Biochemist: The target is a DUF1330 domain-containing protein from Pseudomonadota.

Target sequence: MAYLSVLAVTPTSEDWIPDYIGPANRLVAQYGGKYLARTSSHEQLEGPKDDAALRIVIEWPSKEAAVRFMNDPDYMPHLQARAEGSRSFHFLIEGKDDLA

Starting nanobody, numbered sequentially along its chain: QVQLQESGGGLVQAGGSLRLSCAASGGTFRILTAAWFRQAPGKAREFAAGIFWSSGTTDYEDSVKGRFTISRDNAKNTMYLQMNSLKPEDTAVYYCAALIEYYDPVLGYPRQRIYWGKGTQVTVSS

Structural biologist: Every statement about binding here is a prediction drawn from a modeled interface, so both structures and outcomes are computed, not measured.

Biochemist: What does R to Y at position 113, in the binder's CDR3 loop, do?

Structural biologist: Predicted affinity falls. The arginine forms a salt bridge with target E84, whereas the tyrosine only rests against that glutamate. A neutral ring is probably a poor replacement for a positive charge beside an acidic residue. The starting design stays.

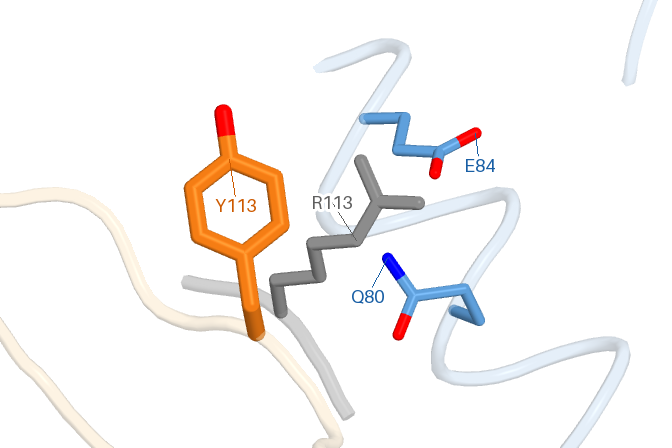
R to Y at position 113 near target Q80 and E84, with the old side chain gray, the new one orange and target residues blue. In every panel, a dashed line is a polar contact in that particular model; the text goes by what most predictions agree on, which may be fewer bonds.

Biochemist: What about F to L at position 52, in CDR2?

Structural biologist: Predicted affinity is essentially unchanged. The phenylalanine lies against a hydrophobic patch of target A66, V67, M70 and L92. Leucine reaches only V67, and binder A35 loses its contact with target N71. Those lost contacts seem to cost little, but the substitution is not kept.

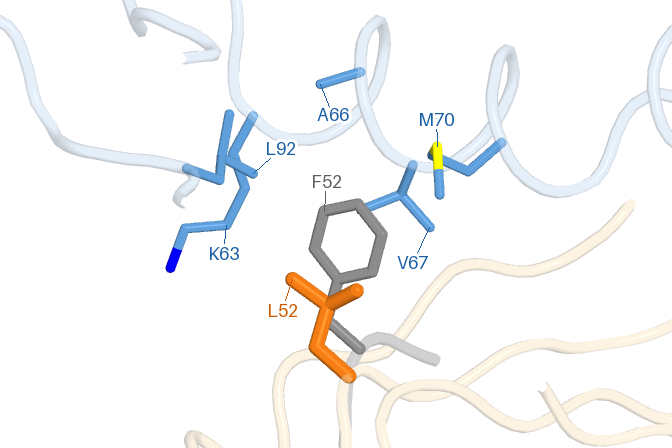
F to L at position 52, with target K63, A66, V67, M70 and L92.

Biochemist: And F to Y at position 52?

Structural biologist: That variant is much less likely to bind, by the model. Tyrosine also reaches only target V67. Elsewhere, binder A35 and D59 lose contact with target N71 and E64, respectively, while binder D62 pairs with target R68 but approaches the like-charged E64. Since leucine gives up the same patch contacts harmlessly, the added hydroxyl may be too polar or bulky here. Phenylalanine stays.

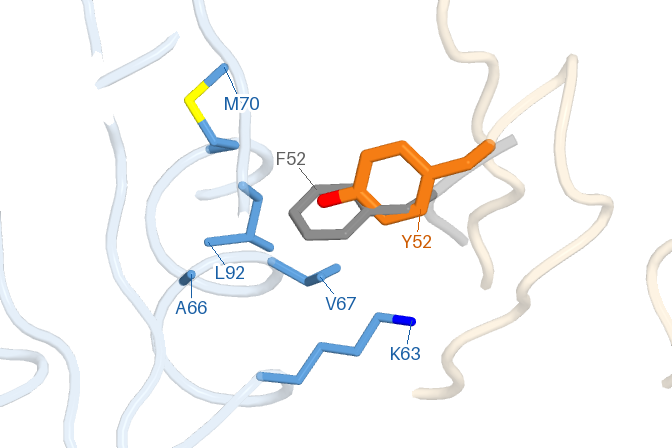
F to Y at position 52, with target K63, A66, V67, M70 and L92.

Biochemist: How does T to W at position 57, also in CDR2, fare?

Structural biologist: It is predicted to stabilize the complex. Threonine hydrogen-bonds to target K63 and touches K63 and V67. Tryptophan gives up that bond but spreads across target K63, E64 and V67. Binder F52 trades target A66 and M70 for K63, and binder A35 leaves target N71. The broad ring probably pays for these losses by covering the valine and the hydrocarbon stems of its charged neighbors. This becomes the best design so far.

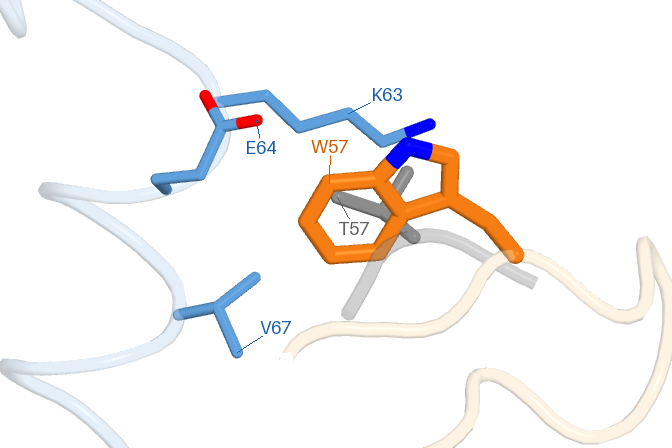
T to W at position 57, with target K63, E64 and V67.

Biochemist: With W57 in the binder, what follows from F to D at position 52?

Structural biologist: Predicted affinity falls sharply. Phenylalanine now touches target K63, V67 and L92, while aspartate holds no lasting contact. A short, charged side chain is costly to strip of water and probably suits this largely nonpolar spot badly. It is dropped.

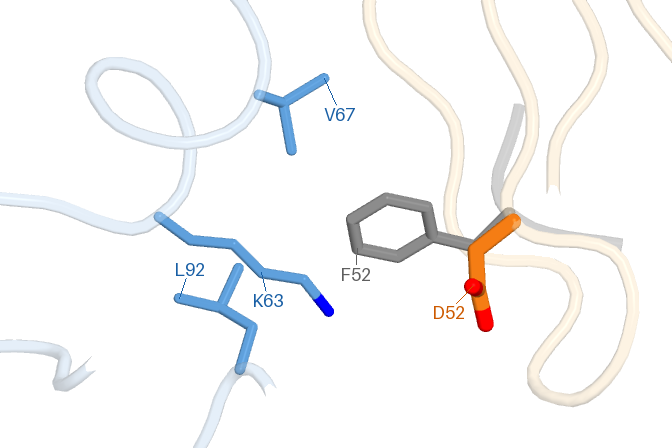
F to D at position 52, with target K63, V67 and L92.

Biochemist: Suppose D to S at position 59, in CDR2, comes with I to H at position 114, in CDR3.

Structural biologist: The pair is expected to hurt badly. Beforehand, binder D59 forms a salt bridge with target R68, and binder I114 nestles against target M76, L79 and Q80, its backbone hydrogen-bonded to Q80. The variant cannot be placed reliably on the target, so its contacts are unknown, and neither substitution can be singled out. Both are discarded.

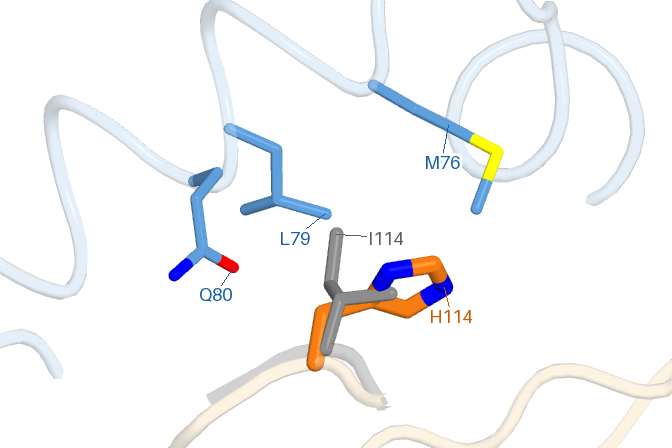
I to H at position 114, laid onto the earlier design's pose, with target M76, L79 and Q80.

Biochemist: What happens with Q to M at position 112, in CDR3?

Structural biologist: It is predicted to destabilize the complex considerably. Glutamine only grazes target A83 and S88, and methionine settles against both. The contacts do not explain the loss, which shows that closer packing alone is an unreliable guide. Glutamine remains.

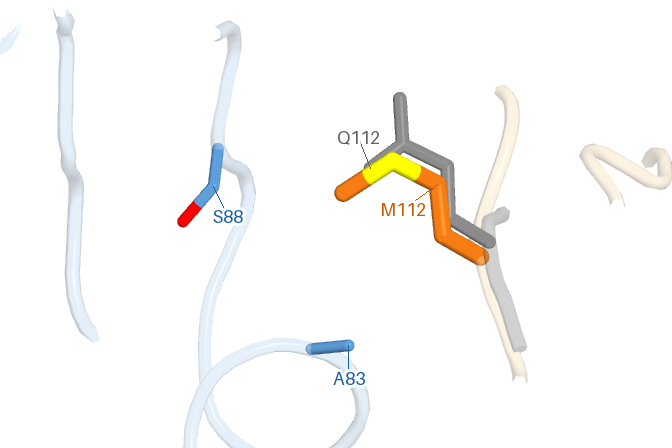
Q to M at position 112, with target A83 and S88.

Biochemist: And D to W at position 59?

Structural biologist: Predicted affinity holds about level. The aspartate's salt bridge to target R68 gives way to tryptophan packing against target V67. Binder F47 also loses R68, but binder D62 forms a new salt bridge with it, which may compensate. The variant is not carried forward.

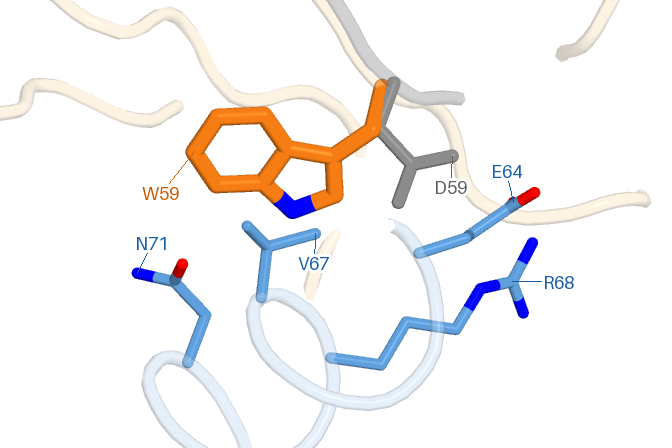
D to W at position 59, with target E64, V67, R68 and N71.

Biochemist: How about D to N at position 59 together with L to Y at position 99, in CDR3?

Structural biologist: Predicted affinity rises. Asparagine replaces the salt bridge to target R68 with a hydrogen bond and touches target E64, while binder E61 takes up a salt bridge with R68. At position 99, leucine has no persistent contact, but tyrosine reaches target L79. The longer reach may help, as may removing a negative charge near E64, though the credit cannot be divided. Both substitutions enter the best design so far.

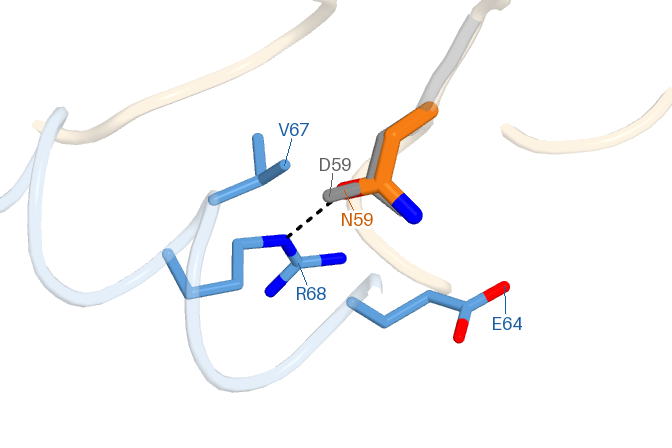
D to N at position 59, with target E64, V67 and R68.

Biochemist: What do Y to P at position 109 and R to Q at position 111 do together in CDR3?

Structural biologist: By the model, the variant is far less likely to bind. Binder Y109 lies against target R87, and binder R111 hydrogen-bonds to the backbone of target E84. Neither replacement keeps a stable contact, although binder Y99 gains target A83. Either loss could matter, and proline might also distort the loop. Neither substitution is kept.

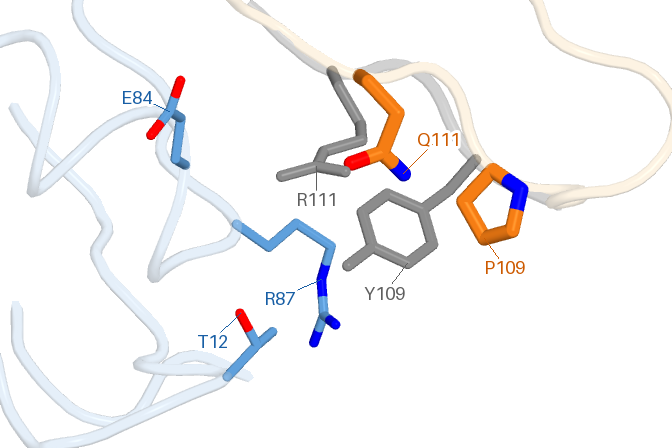
Y to P at position 109 and R to Q at position 111, with target T12, E84 and R87.

Biochemist: And R to G at position 113 with I to L at position 114?

Structural biologist: These are expected to hurt. Arginine touches target Q80 and pairs with E84, whereas glycine merely brushes target A83. Leucine retains only target M76, losing isoleucine's contacts with L79 and Q80 and the backbone hydrogen bond. Binder Y99 gains target A83, and binder Q112 bonds to the backbone of target S88, apparently without making up the difference. The pair is set aside.

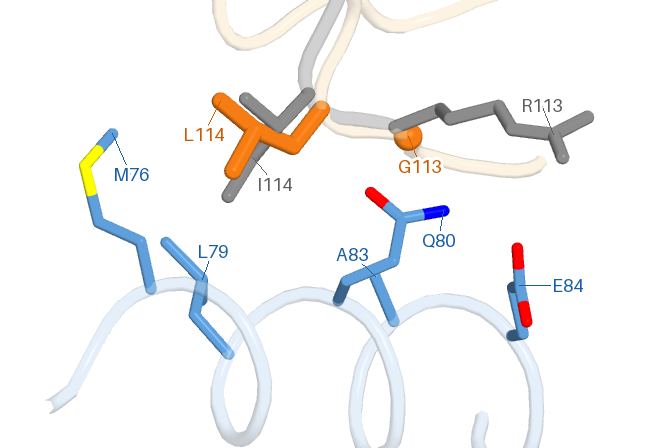
R to G at position 113 and I to L at position 114, with target M76, L79, Q80, A83 and E84.

Biochemist: What about W to T at position 57 alongside Y to F at position 109?

Structural biologist: Predicted affinity falls steeply. In the best design so far, binder W57 covers target K63 and V67, and threonine keeps only K63. Phenylalanine still meets target R87, as tyrosine does. The contacts point toward position 57, but this variant cannot separate the two substitutions. Both are dropped.

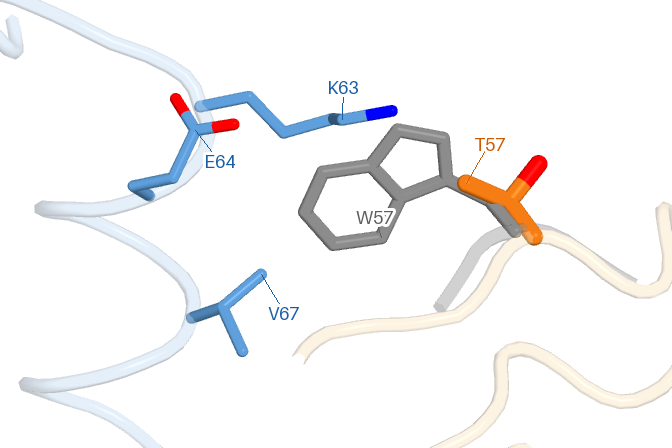
W to T at position 57, with target K63, E64 and V67.

Biochemist: How does Y to W at position 99 fare with R to N at position 113?

Structural biologist: Together they are predicted to destabilize the complex greatly. Tryptophan keeps target L79 and adds A83. Asparagine exchanges the salt bridge to target E84 for a hydrogen bond and no longer touches Q80. Binder E61 also loses its salt bridge to target R68, and binder I114 its backbone bond to target Q80. These polar losses plausibly outweigh the extra packing, whichever substitution causes them. Neither is retained.

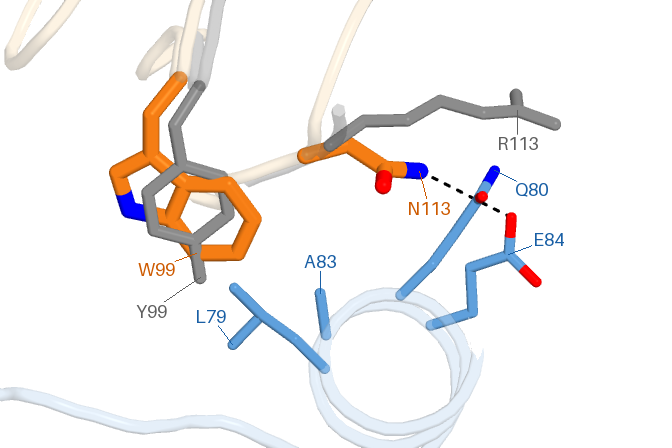
Y to W at position 99 and R to N at position 113, with target L79, Q80, A83 and E84.

Biochemist: And Y to G at position 99?

Structural biologist: The model makes that variant much less likely to bind. Glycine has no side chain to reach target L79, and the binder's framework residues F37 and F47 lose target P73 and R68, respectively. Tyrosine may therefore support the surrounding interface as well as make its own contact, and glycine may loosen the loop. Tyrosine stays.

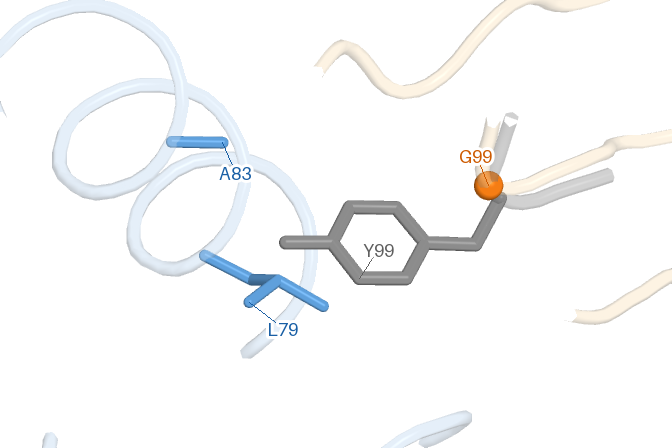
Y to G at position 99, with target L79 and A83.

Biochemist: What does W to T at position 57 do by itself?

Structural biologist: It is expected to hurt a great deal. Threonine again holds target K63 but loses V67, and the salt bridge between binder E61 and target R68 disappears. This substitution is thus enough for a large predicted loss without any change at position 109, supporting the idea that this surface favors a broad side chain. Tryptophan is retained.

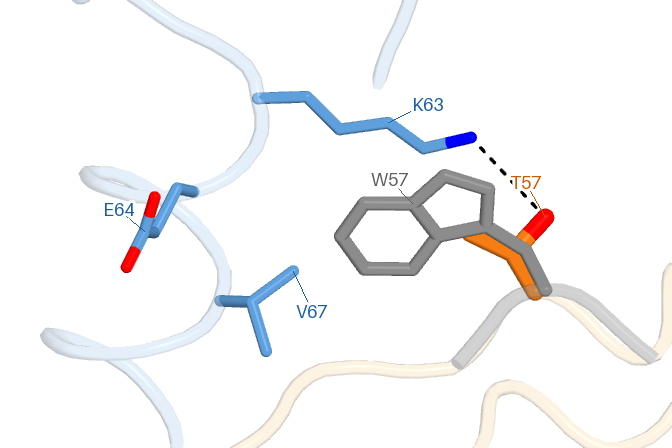
W to T at position 57, with target K63, E64 and V67.

Biochemist: What about F to L at position 52 on the best design so far?

Structural biologist: Predicted affinity rises, and the substitution is kept. Phenylalanine touches target K63, V67 and L92, and leucine only V67, so the contacts do not account for the gain. The same substitution is neutral in the starting design. Perhaps a smaller hydrophobic residue fits better near the binder's bulky W57, although positions 59 and 99 also differ now.

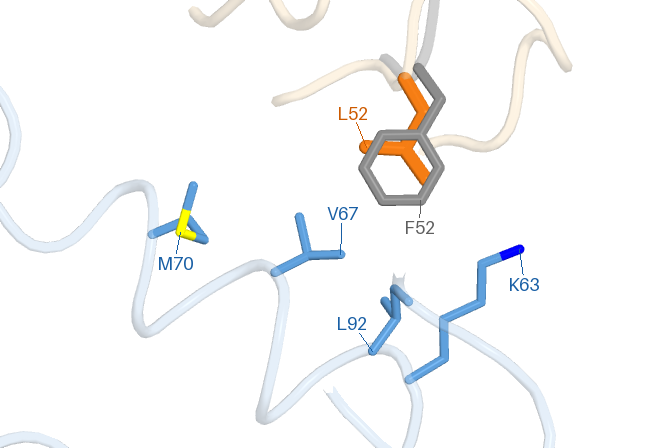
F to L at position 52, with target K63, V67, M70 and L92.

Biochemist: Which design is best overall?

Structural biologist: The one combining F to L at position 52, T to W at position 57, D to N at position 59 and L to Y at position 99. Its predicted affinity is far above that of the start, and its interface is modeled with confidence.

Final sequence: QVQLQESGGGLVQAGGSLRLSCAASGGTFRILTAAWFRQAPGKAREFAAGILWSSGWTNYEDSVKGRFTISRDNAKNTMYLQMNSLKPEDTAVYYCAAYIEYYDPVLGYPRQRIYWGKGTQVTVSS

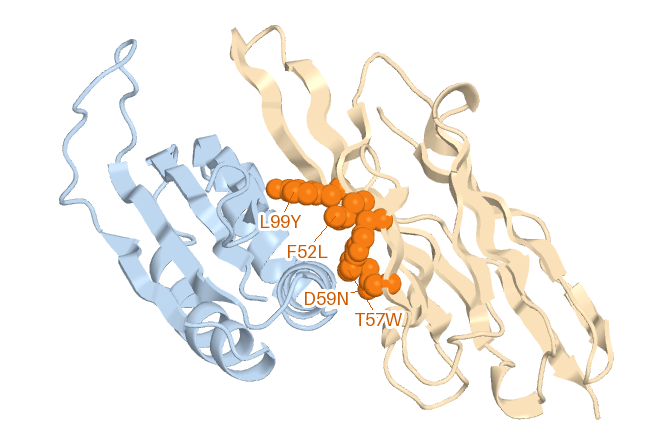
The final complex, with the target pale blue, the binder pale orange and side chains that differ from the start as orange spheres.

Biochemist: So what does this target want from a binder?

Structural biologist: The predictions favor nonpolar cover on two helical stretches, bordered by polar contacts. Around target V67, that means a broad aromatic at binder position 57 and a hydrophobic residue at 52, with leucine preferred in the final setting. Position 59 need not be acidic, at least when another binder residue, such as E61, pairs with target R68.

Along target M76 to E84, they favor tyrosine at binder position 99, isoleucine at 114 with its backbone bond to target Q80, and arginine at 113, although its salt bridge is not among the final contacts. Binder Y109 and R111 add a ring against target R87 and a hydrogen bond to the E84 backbone, but their separate importance is unresolved. The binder's framework aromatics F37, F47 and W116, never varied, cover target R68, N71, P73 and M76 between them.

The predictions disfavor tyrosine or aspartate at binder position 52, threonine at 57, glycine at 99, methionine at 112 and tyrosine at 113, along with paired substitutions that strip CDR3 of its polar contacts.